An antibody Fv against a DsrE/DsrF-like protein

We begin with an antibody Fv, whose chains read: VH: QVQLQESGPGLVKPSETLSLTCTVSGGSISNLAYAWGWIRQPPGKGLEWIGSIFPKGFAFYNPSLKSRVTISVDTSKNQFSLKMNSMTAADTAVYYCARLDYAKVDEEEGTVVWYFAYWGQGTLVTVSS VL: QSALTQPPSVSGAPGQRVAISCTGSSADFGASNYIHWYQQLPRTAPKLLIYGNSKRASGVPDRFSGSQSGTSASLVITGLQPEDEADYFCQSWNQNNHATVFGTGTKVTVL

Its target was a DsrE/DsrF-like family protein from the Terrabacteria group: MAKIAFWITAGPDQPLKALSGLRLAQRLRTTRDQKDVQVYLFGPGVGLTTDSNPQIQEVLKDLREAAVPVHACPANVKQLGLDEAAVLATGVALRPAGEVLLELVDQGYQVVGV

Folding the sequences together gives this model.
């Protein structure tokens, strides 16, 4: 069983890059039966949470239904000028990047940057 | 002041489906700051979380109940609902709806937690033949 | 999924200190988990008391305090008063998947 965390920095301005990473995370969980898959949205990637692109919203929904944790950086919510309530309404957890990265390393995750 | 009121049948036969509705007043179910949950309490026993739903329609469920539970939102009626299939005597309980609020536990780092801030009065559902 | 373990009851005289333990598995008390506490007065719905391990909800007196260490959490009531007679429930909340587990509940009796 692999432990893989997807560190997503691609934002709504790079939709194919973001979708490719997110869909891979979802398929590892659902098609390749990897139980330890997580997604962390960082930098521009935090903007994916509230973006109107229906393909982005669909893959985020599919990740939730597959029980893949999706977290986002609260500092970047502020830096991007996003409405915090709107971000939280998508069901993502707001967790500091330093805390999450150290937790992933301590738990033996391989961190994949997208 | 937000108020929540459960409504639905008080008696359900074994194997049937329970449908409960929570009517929200004094606030909007569409408010993005809140989520909505169902919790139950068998008579004289502890609390069991059933599930929670966020404004954009996705839900999280207790793994032990997930296969037979659906939570949904009706924004036009300012309501959210619980549907639970295949009821048994073990499902006899007081059912509560609740609003979840969030708070920061660390203002500098921005970590957020969710908790059940406001609860309905509860409605007793008995499963009996 | 198992409930968190709490003593069935504790008691104290007015003015005394009581403590309620809440224990569970490492999964219920991991780094991504936070403990909340609720008070349930007789024949009423629960009310939030403590969130995020140790923060008091609005309007909760400072004689209520919460703490967490290892696979255990504790609610302490100092200066026990007659209106504190209630059932108390801990809750573990997981920030990764929003999973929620309640404790078995503790009845506090004021003598």
């Amino acid at each position: 069983m692999a432990k893989i965390a997807f560190w997503i920095t691609a934002g709504p301005d790079q939709p194919l890059k973001a979708l490719s990473g997110l869909r891979l995370a979802q398929r590892l969980r659902t098609t390749r039966d990897q139980k330890d898959v997580q997604v962390y949205l960082f930098g521009p990637g935090v903007g994916l949470t509230t973006d109107s692109n229906p393909q982005i919203q669909e893959v985020l929904k599919d990740l939730r239904e597959a029980a893949v944790p999706v977290h986002a950086c609260p500092a970047n919510v502020k830096q991007l000028g996003l409405d915090e309530a709107a971000v939280l309404a998508t069901g993502v957890a707001l967790r500091p990047a330093g805390e999450v990265l150290l937790e992933l390393v301590d738990q033996g995750y391989q961190v994949v940057g997208v | 002041q937000v108020q929540l009121q459960e409504s639905g049948p008080g008696l359900v036969k074994p194997s049937e489906t329970l449908s409960l509705t929570c009517t929200v007043s004094g606030g909007s179910i569409s408010n993005l700051a809140y989520a909505w949950g169902w919790i139950r309490q068998p008579p004289g026993k502890g609390l069991e979380w059933i599930g929670s739903i966020f404004p954009k329609g996705f839900a999280f469920y207790n793994p032990s109940l997930k296969s037979r539970v659906t939570i949904s939102v009706d924004t036009s009626k300012n309501q959210f609902s619980l549907k639970m299939n295949s009821m048994t005597a073990a499902d006899t309980a007081v059912y509560y709806c609740a609003r979840l609020d969030y708070a920061k536990v660390d203002e500098e780092e921005g970590t957020v937690v969710w908790y059940f801030a406001y609860w309905g009065q509860g409605t007793l559902v008995t499963v009996s033949s | 999924q198992s409930a968190l373990t709490q003593p069935p009851s504790v008691s104290g005289a007015p003015g005394q200190r009581v403590a309620i333990s809440c224990t569970g598995s490492s999964a219920d008390f991991g780094a991504s988990n936070y403990i909340h506490w609720y008070q349930q007065l007789p024949r009423t719905a629960p009310k939030l008391l403590i969130y995020g391990n140790s923060k008091r909800a609005s309007g909760v007196p400072d004689r209520f305090s919460g703490s967490q260490s290892g696979t255990s959490a504790s609610l302490v009531i100092t200066g026990l008063q007659p209106e504190d007679e209630a059932d108390y429930f801990c809750q573990s909340w997981n920030q990764n998947n929003h999973a929620t587990v309640f404790g078995t509940g503790t009845k506090v009796t004021v003598l």

Every structure and binding effect here was computed, and none was measured. Numbering runs sequentially along each chain. Antibody residues are marked heavy or light, and unmarked residues are the target's.

At the start, the heavy chain lay over the helix from Glu84 to Thr90, with heavy Lys104 forming a salt bridge to Glu84. The light chain reached His71, Arg95 and Glu103. This was our first baseline, the best design so far, on which the next replacements were made.

Once heavy Lys56Ile was made in the first step, the predicted interaction with the target was undermined. Both side chains packed against Thr90 from CDR-H2, so the contacts did not explain the loss. Lysine stayed.

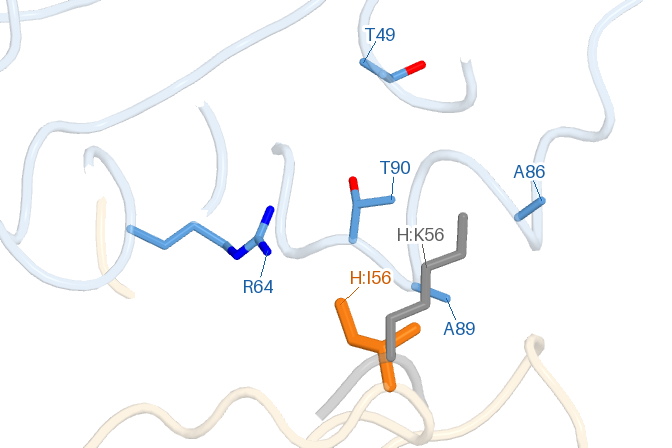
Heavy Lys56Ile near Ala89 and Thr90, with the old side chain gray, the new one orange and target residues blue. Each close-up shows one of several predicted models, with close polar atoms joined by dashes; a bond that most other predictions lack is treated as absent in the text.

Versus the baseline, the light Gln95Ile variant was predicted to be the stronger binder, and it took over. In CDR-L3, glutamine had hydrogen-bonded to Arg95, whereas isoleucine packed against both Arg95 and Ala93. Heavy Val112 also gained a backbone hydrogen bond with Leu94, although heavy Pro55 and heavy Lys56 lost their packing. A nonpolar side chain apparently suited this strand.

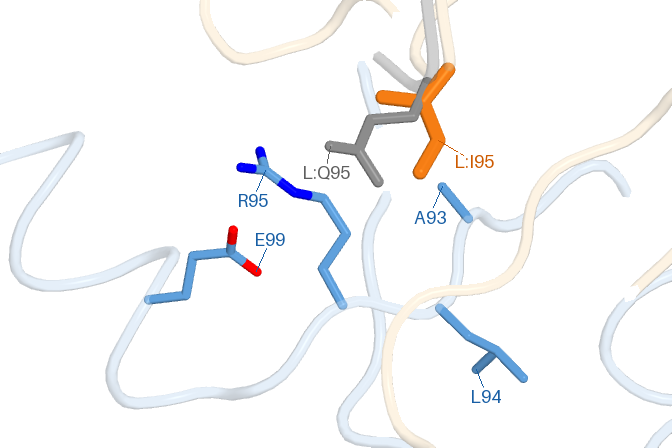
Light Gln95Ile beside Ala93 and Arg95.

Binding-wise, the next variant, with heavy Leu32Thr, Phe58Leu and Gly110His plus light Tyr34Trp, was predicted to be severely impaired. Heavy Leu32 had covered Ala85, Ala86 and Ala89, and heavy Phe58 had rested against Lys61, Arg64 and Thr90. The other positions only grazed the target. No reliable placement emerged, leaving the cause open.

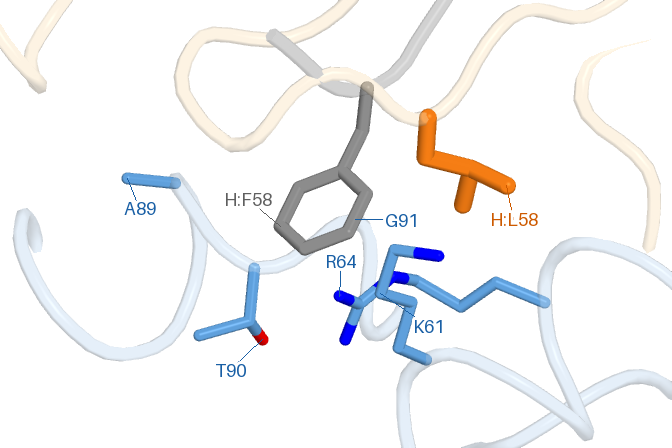
Heavy Phe58Leu near Lys61, Arg64 and Thr90.

With heavy Leu32Val, Tyr102Gln and Glu109Asp in place, the modelled interaction was badly undermined, again without a dependable pose. Heavy Tyr102, in CDR-H3, had hydrogen-bonded to Glu84 and packed against Ala85 and Leu88. Shrinking both it and the leucine may have stripped too much cover from the helix.

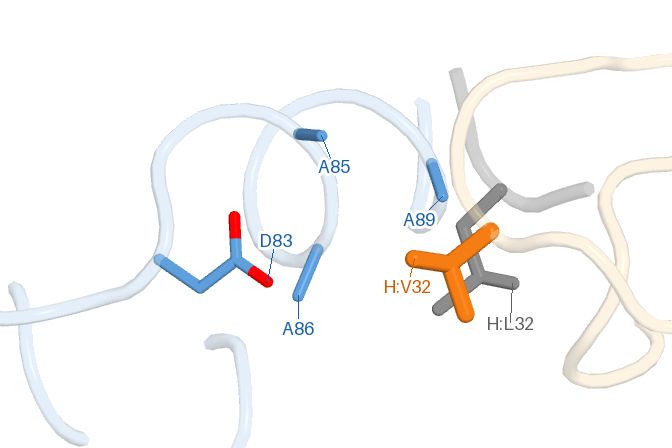
Heavy Leu32Val facing Ala85, Ala86 and Ala89.

Against the baseline, heavy Thr111Phe alone gave a far weaker predicted binder. This CDR-H3 threonine had hydrogen-bonded to Glu99, and the variant could not be placed with confidence. Phenylalanine has no hydroxyl to offer, and its ring was perhaps too bulky here.

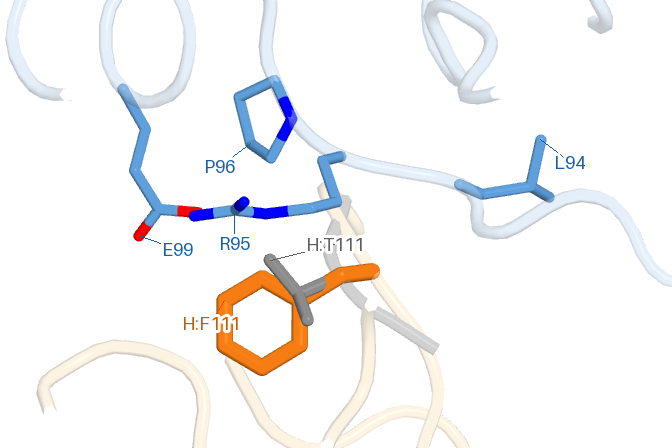
Heavy Thr111Phe near Leu94, Arg95, Pro96 and Glu99.

Computed binding was greatly impaired in the step combining heavy Phe60Tyr, Tyr102Phe and Gly110Ser with light Ser32Tyr. It removed the hydroxyl with which heavy Tyr102 could bond to Glu84, altered the ring lying against Arg64, and enlarged two residues that only brushed the target. Without a trustworthy pose, none could be singled out.

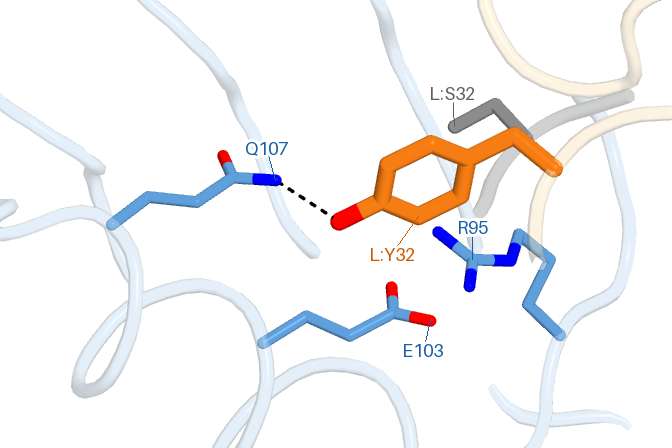
Light Ser32Tyr near Arg95 and Glu103.

Once heavy Lys104Arg and Gly110Glu were made with light Ala31Leu and Asn96Ser, the predicted interaction weakened. The arginine kept the salt bridge to Glu84 but came close to Lys78, a possible source of repulsion. The glutamate packed against Pro74, the leucine remained on Glu103, and the serine preserved contact with Pro69 and His71.

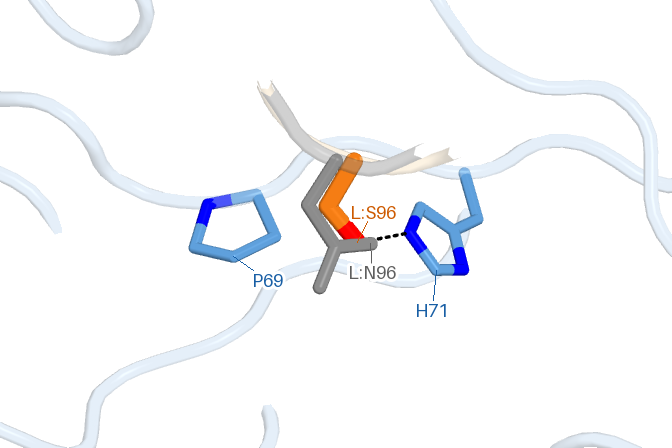
Light Asn96Ser beside Pro69 and His71.

Compared with the baseline, the variant with heavy Leu32Phe, Phe60Met, Lys104Leu and Asp106Tyr probably bound far more weakly, and its pose was uncertain. Leucine could not replace the salt bridge to Glu84, but the residues covering the helix alanines and Arg64 had changed too. Heavy Asp106 had made no lasting contact.

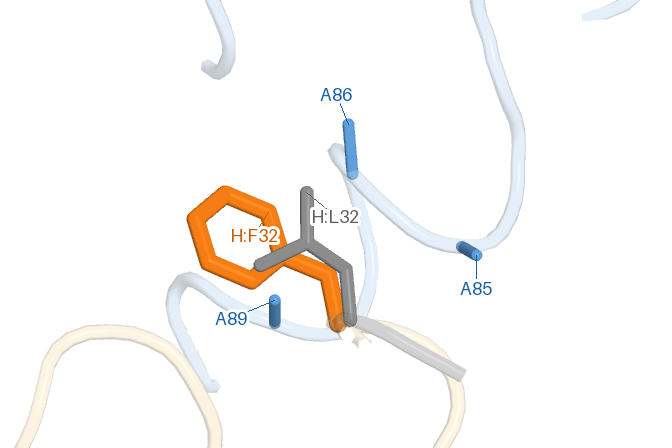
Heavy Leu32Phe, laid onto the earlier design's pose, near Ala85, Ala86 and Ala89.

In predicted binding, the light Asn96Tyr variant was essentially unchanged. Tyrosine packed against Pro69, His71 and Arg95, trading the hydrogen bond to His71 for one to Arg95. The position seemed to tolerate a larger polar side chain without profiting from it, and the baseline stood.

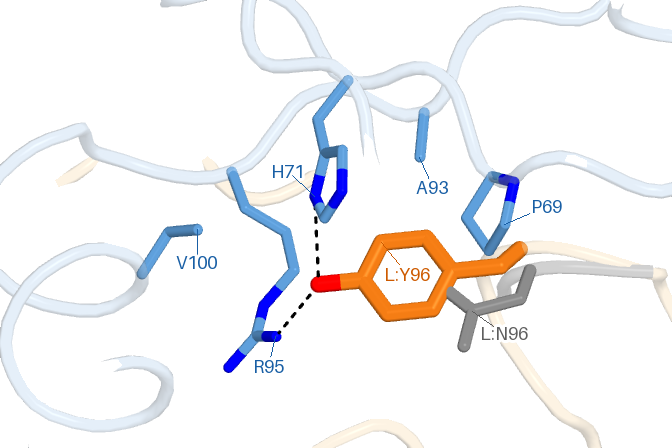
Light Asn96Tyr among Pro69, His71 and Arg95.

When heavy Phe54Leu was made with light Asn96Ser and Asn97Phe, the modelled interaction was strengthened, giving a new baseline. The phenylalanine reached Pro69, where asparagine had found no steady partner, and the serine kept the hydrogen bond to His71. Heavy Leu54 retained Ala89 but gave up Leu88 and Gly91, and heavy Trp114 also left Leu88. The new ring on proline may have helped, though this step could not isolate it.

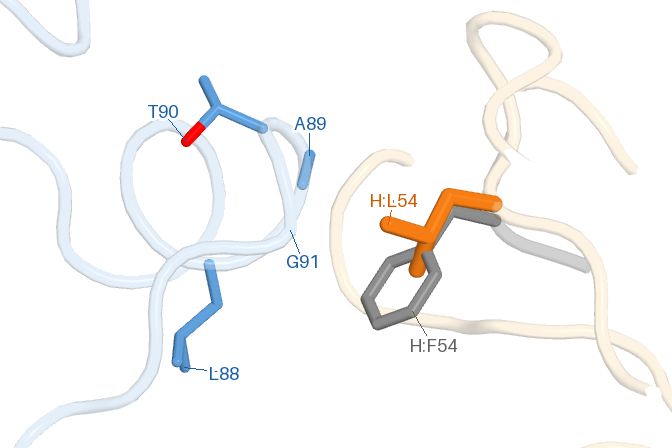
Heavy Phe54Leu near Leu88, Ala89 and Gly91.

Versus that baseline, the variant with heavy Ala33Val and Phe58Ile plus light His98Phe and Ala99Val was probably the stronger binder, and all were carried forward. Heavy Val33, in CDR-H1, turned a glancing touch on Ala85 into packing. Heavy Ile58 kept Lys61 and Thr90 but released Arg64, which light Phe98 just brushed. Light Val99 made no steady contact, while light Ser96 gained a hydrogen bond to Arg95.

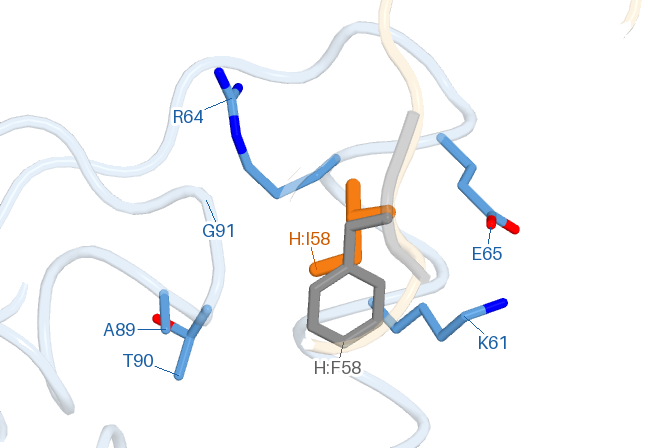
Heavy Phe58Ile near Lys61, Arg64 and Thr90.

Binding-wise, the heavy Leu32Gly, Tyr102Arg, Lys104Tyr and Glu109Asp variant was predicted to be much impaired. The arginine took over the salt bridge to Glu84, and the new tyrosine hydrogen-bonded there. However, glycine gave up leucine's packing on Ala85 and Ala86, and aspartate sat near the like-charged Glu99. Either could have cost binding, as could the lost contacts of heavy Ile58 with Lys61 and light Ser96 with Arg95.

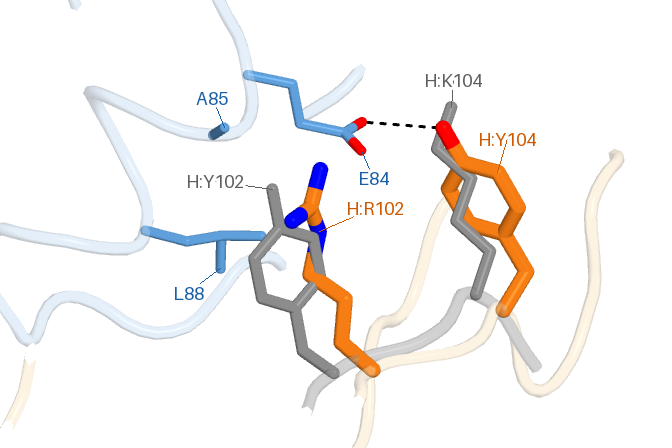
Heavy Tyr102Arg and Lys104Tyr near Glu84, Ala85 and Leu88.

Once heavy Leu32Gly, Pro55Arg and Thr111Ser were made, the computed interaction was undermined. Glycine lost steady hold of the helix, and arginine only skimmed Ala89, where proline had packed. Serine, like threonine by then, touched the target lightly. Heavy Val33 reached Ala89 but heavy Glu109 left Pro96, so thinner packing overall was a plausible cause.

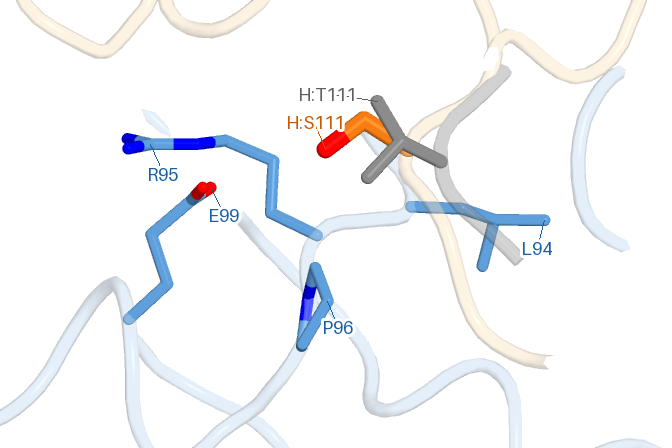
Heavy Thr111Ser near Leu94, Arg95, Pro96 and Glu99.

Relative to the baseline, the heavy Ile58Phe variant was expected to be the weaker binder. The restored ring packed against Arg64 in place of Lys61 and Thr90. Because this replacement came alone, it suggested that isoleucine had contributed to the earlier gain, perhaps by fitting better between those helical residues.

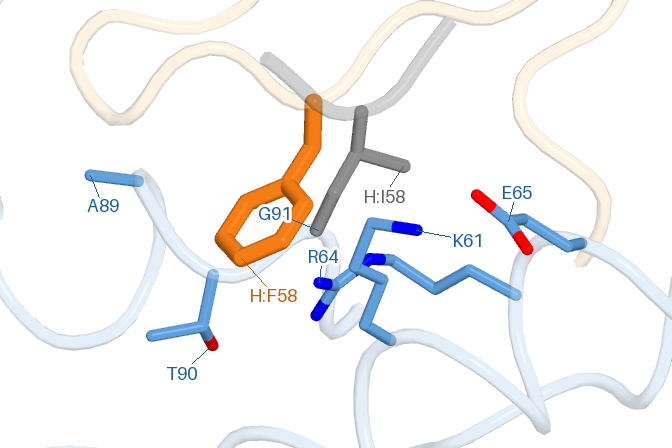
Heavy Ile58Phe near Lys61, Arg64 and Thr90.

Predicted binding was sharply impaired with heavy Leu32Phe, Phe60Asp and Gly110Asn plus light Ala31Pro. The phenylalanine shifted from Ala85 toward Ala89, the asparagine packed against Pro74, and the proline against Glu103. The aspartate traded ring packing on Arg64 for a salt bridge. That attraction did not rescue the variant, in which heavy Ile58 lost Lys61 and light Ser96 lost its bond to Arg95.

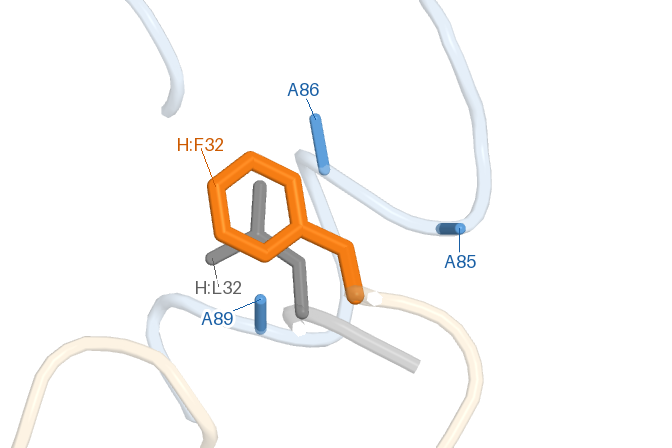
Heavy Leu32Phe facing Ala85, Ala86 and Ala89.

After heavy Ile58His, Phe60Thr and Glu109Ile, the modelled interaction was greatly weakened. Histidine left Lys61 and Thr90 to hydrogen-bond with Arg64, threonine lost steady contact, and isoleucine stayed on Pro96. The hydrogen bonds from heavy Val112 to Leu94 and light Ser96 to Arg95 also vanished. Polar side chains in this part of CDR-H2 may have unsettled the wider interface.

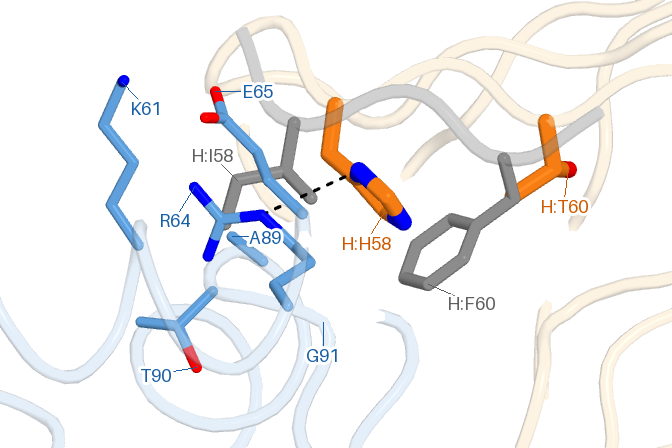
Heavy Ile58His and Phe60Thr near Lys61, Arg64 and Thr90.

The best design therefore carried heavy Ala33Val, Phe54Leu and Phe58Ile with light Gln95Ile, Asn96Ser, Asn97Phe, His98Phe and Ala99Val. It had a confidently modelled interface and was predicted to bind far better than the start: VH: QVQLQESGPGLVKPSETLSLTCTVSGGSISNLVYAWGWIRQPPGKGLEWIGSILPKGIAFYNPSLKSRVTISVDTSKNQFSLKMNSMTAADTAVYYCARLDYAKVDEEEGTVVWYFAYWGQGTLVTVSS VL: QSALTQPPSVSGAPGQRVAISCTGSSADFGASNYIHWYQQLPRTAPKLLIYGNSKRASGVPDRFSGSQSGTSASLVITGLQPEDEADYFCQSWNISFFVTVFGTGTKVTVL

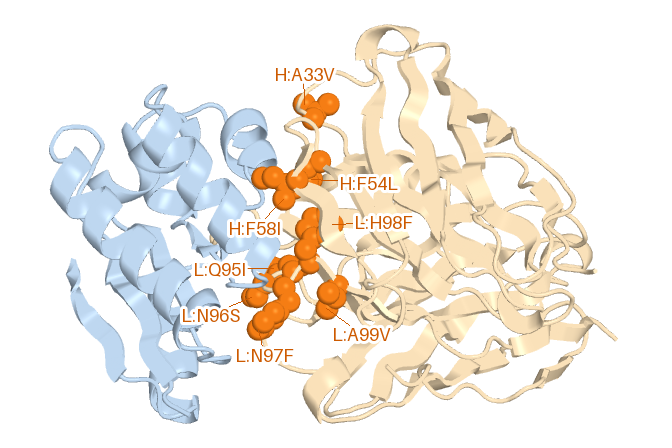
The final complex, with the target pale blue, the antibody pale orange and side chains differing from the start as orange spheres.

So what did this target want? The predictions favored nonpolar cover for its helices: heavy Leu32 and Val33 on Ala85, heavy Pro55 on Ala89, heavy Tyr102 and Val112 on Leu88, heavy Ile58 on Lys61 and Thr90, and heavy Phe60 on Arg64. They also favored light Ile95 against Arg95 and light Phe97 on Pro69. The polar anchors were heavy Lys104 at Glu84, light Ser96 at His71 and Arg95, and the backbone of heavy Val112 at Leu94.

Single replacements supported isoleucine at light 95 and heavy 58, and argued against isoleucine at heavy 56 or phenylalanine at heavy 111. Less certainly, since they came in groups, the predictions discouraged replacing heavy Leu32, Phe60 or Tyr102, or giving up nonpolar packing for polar contacts with Arg64.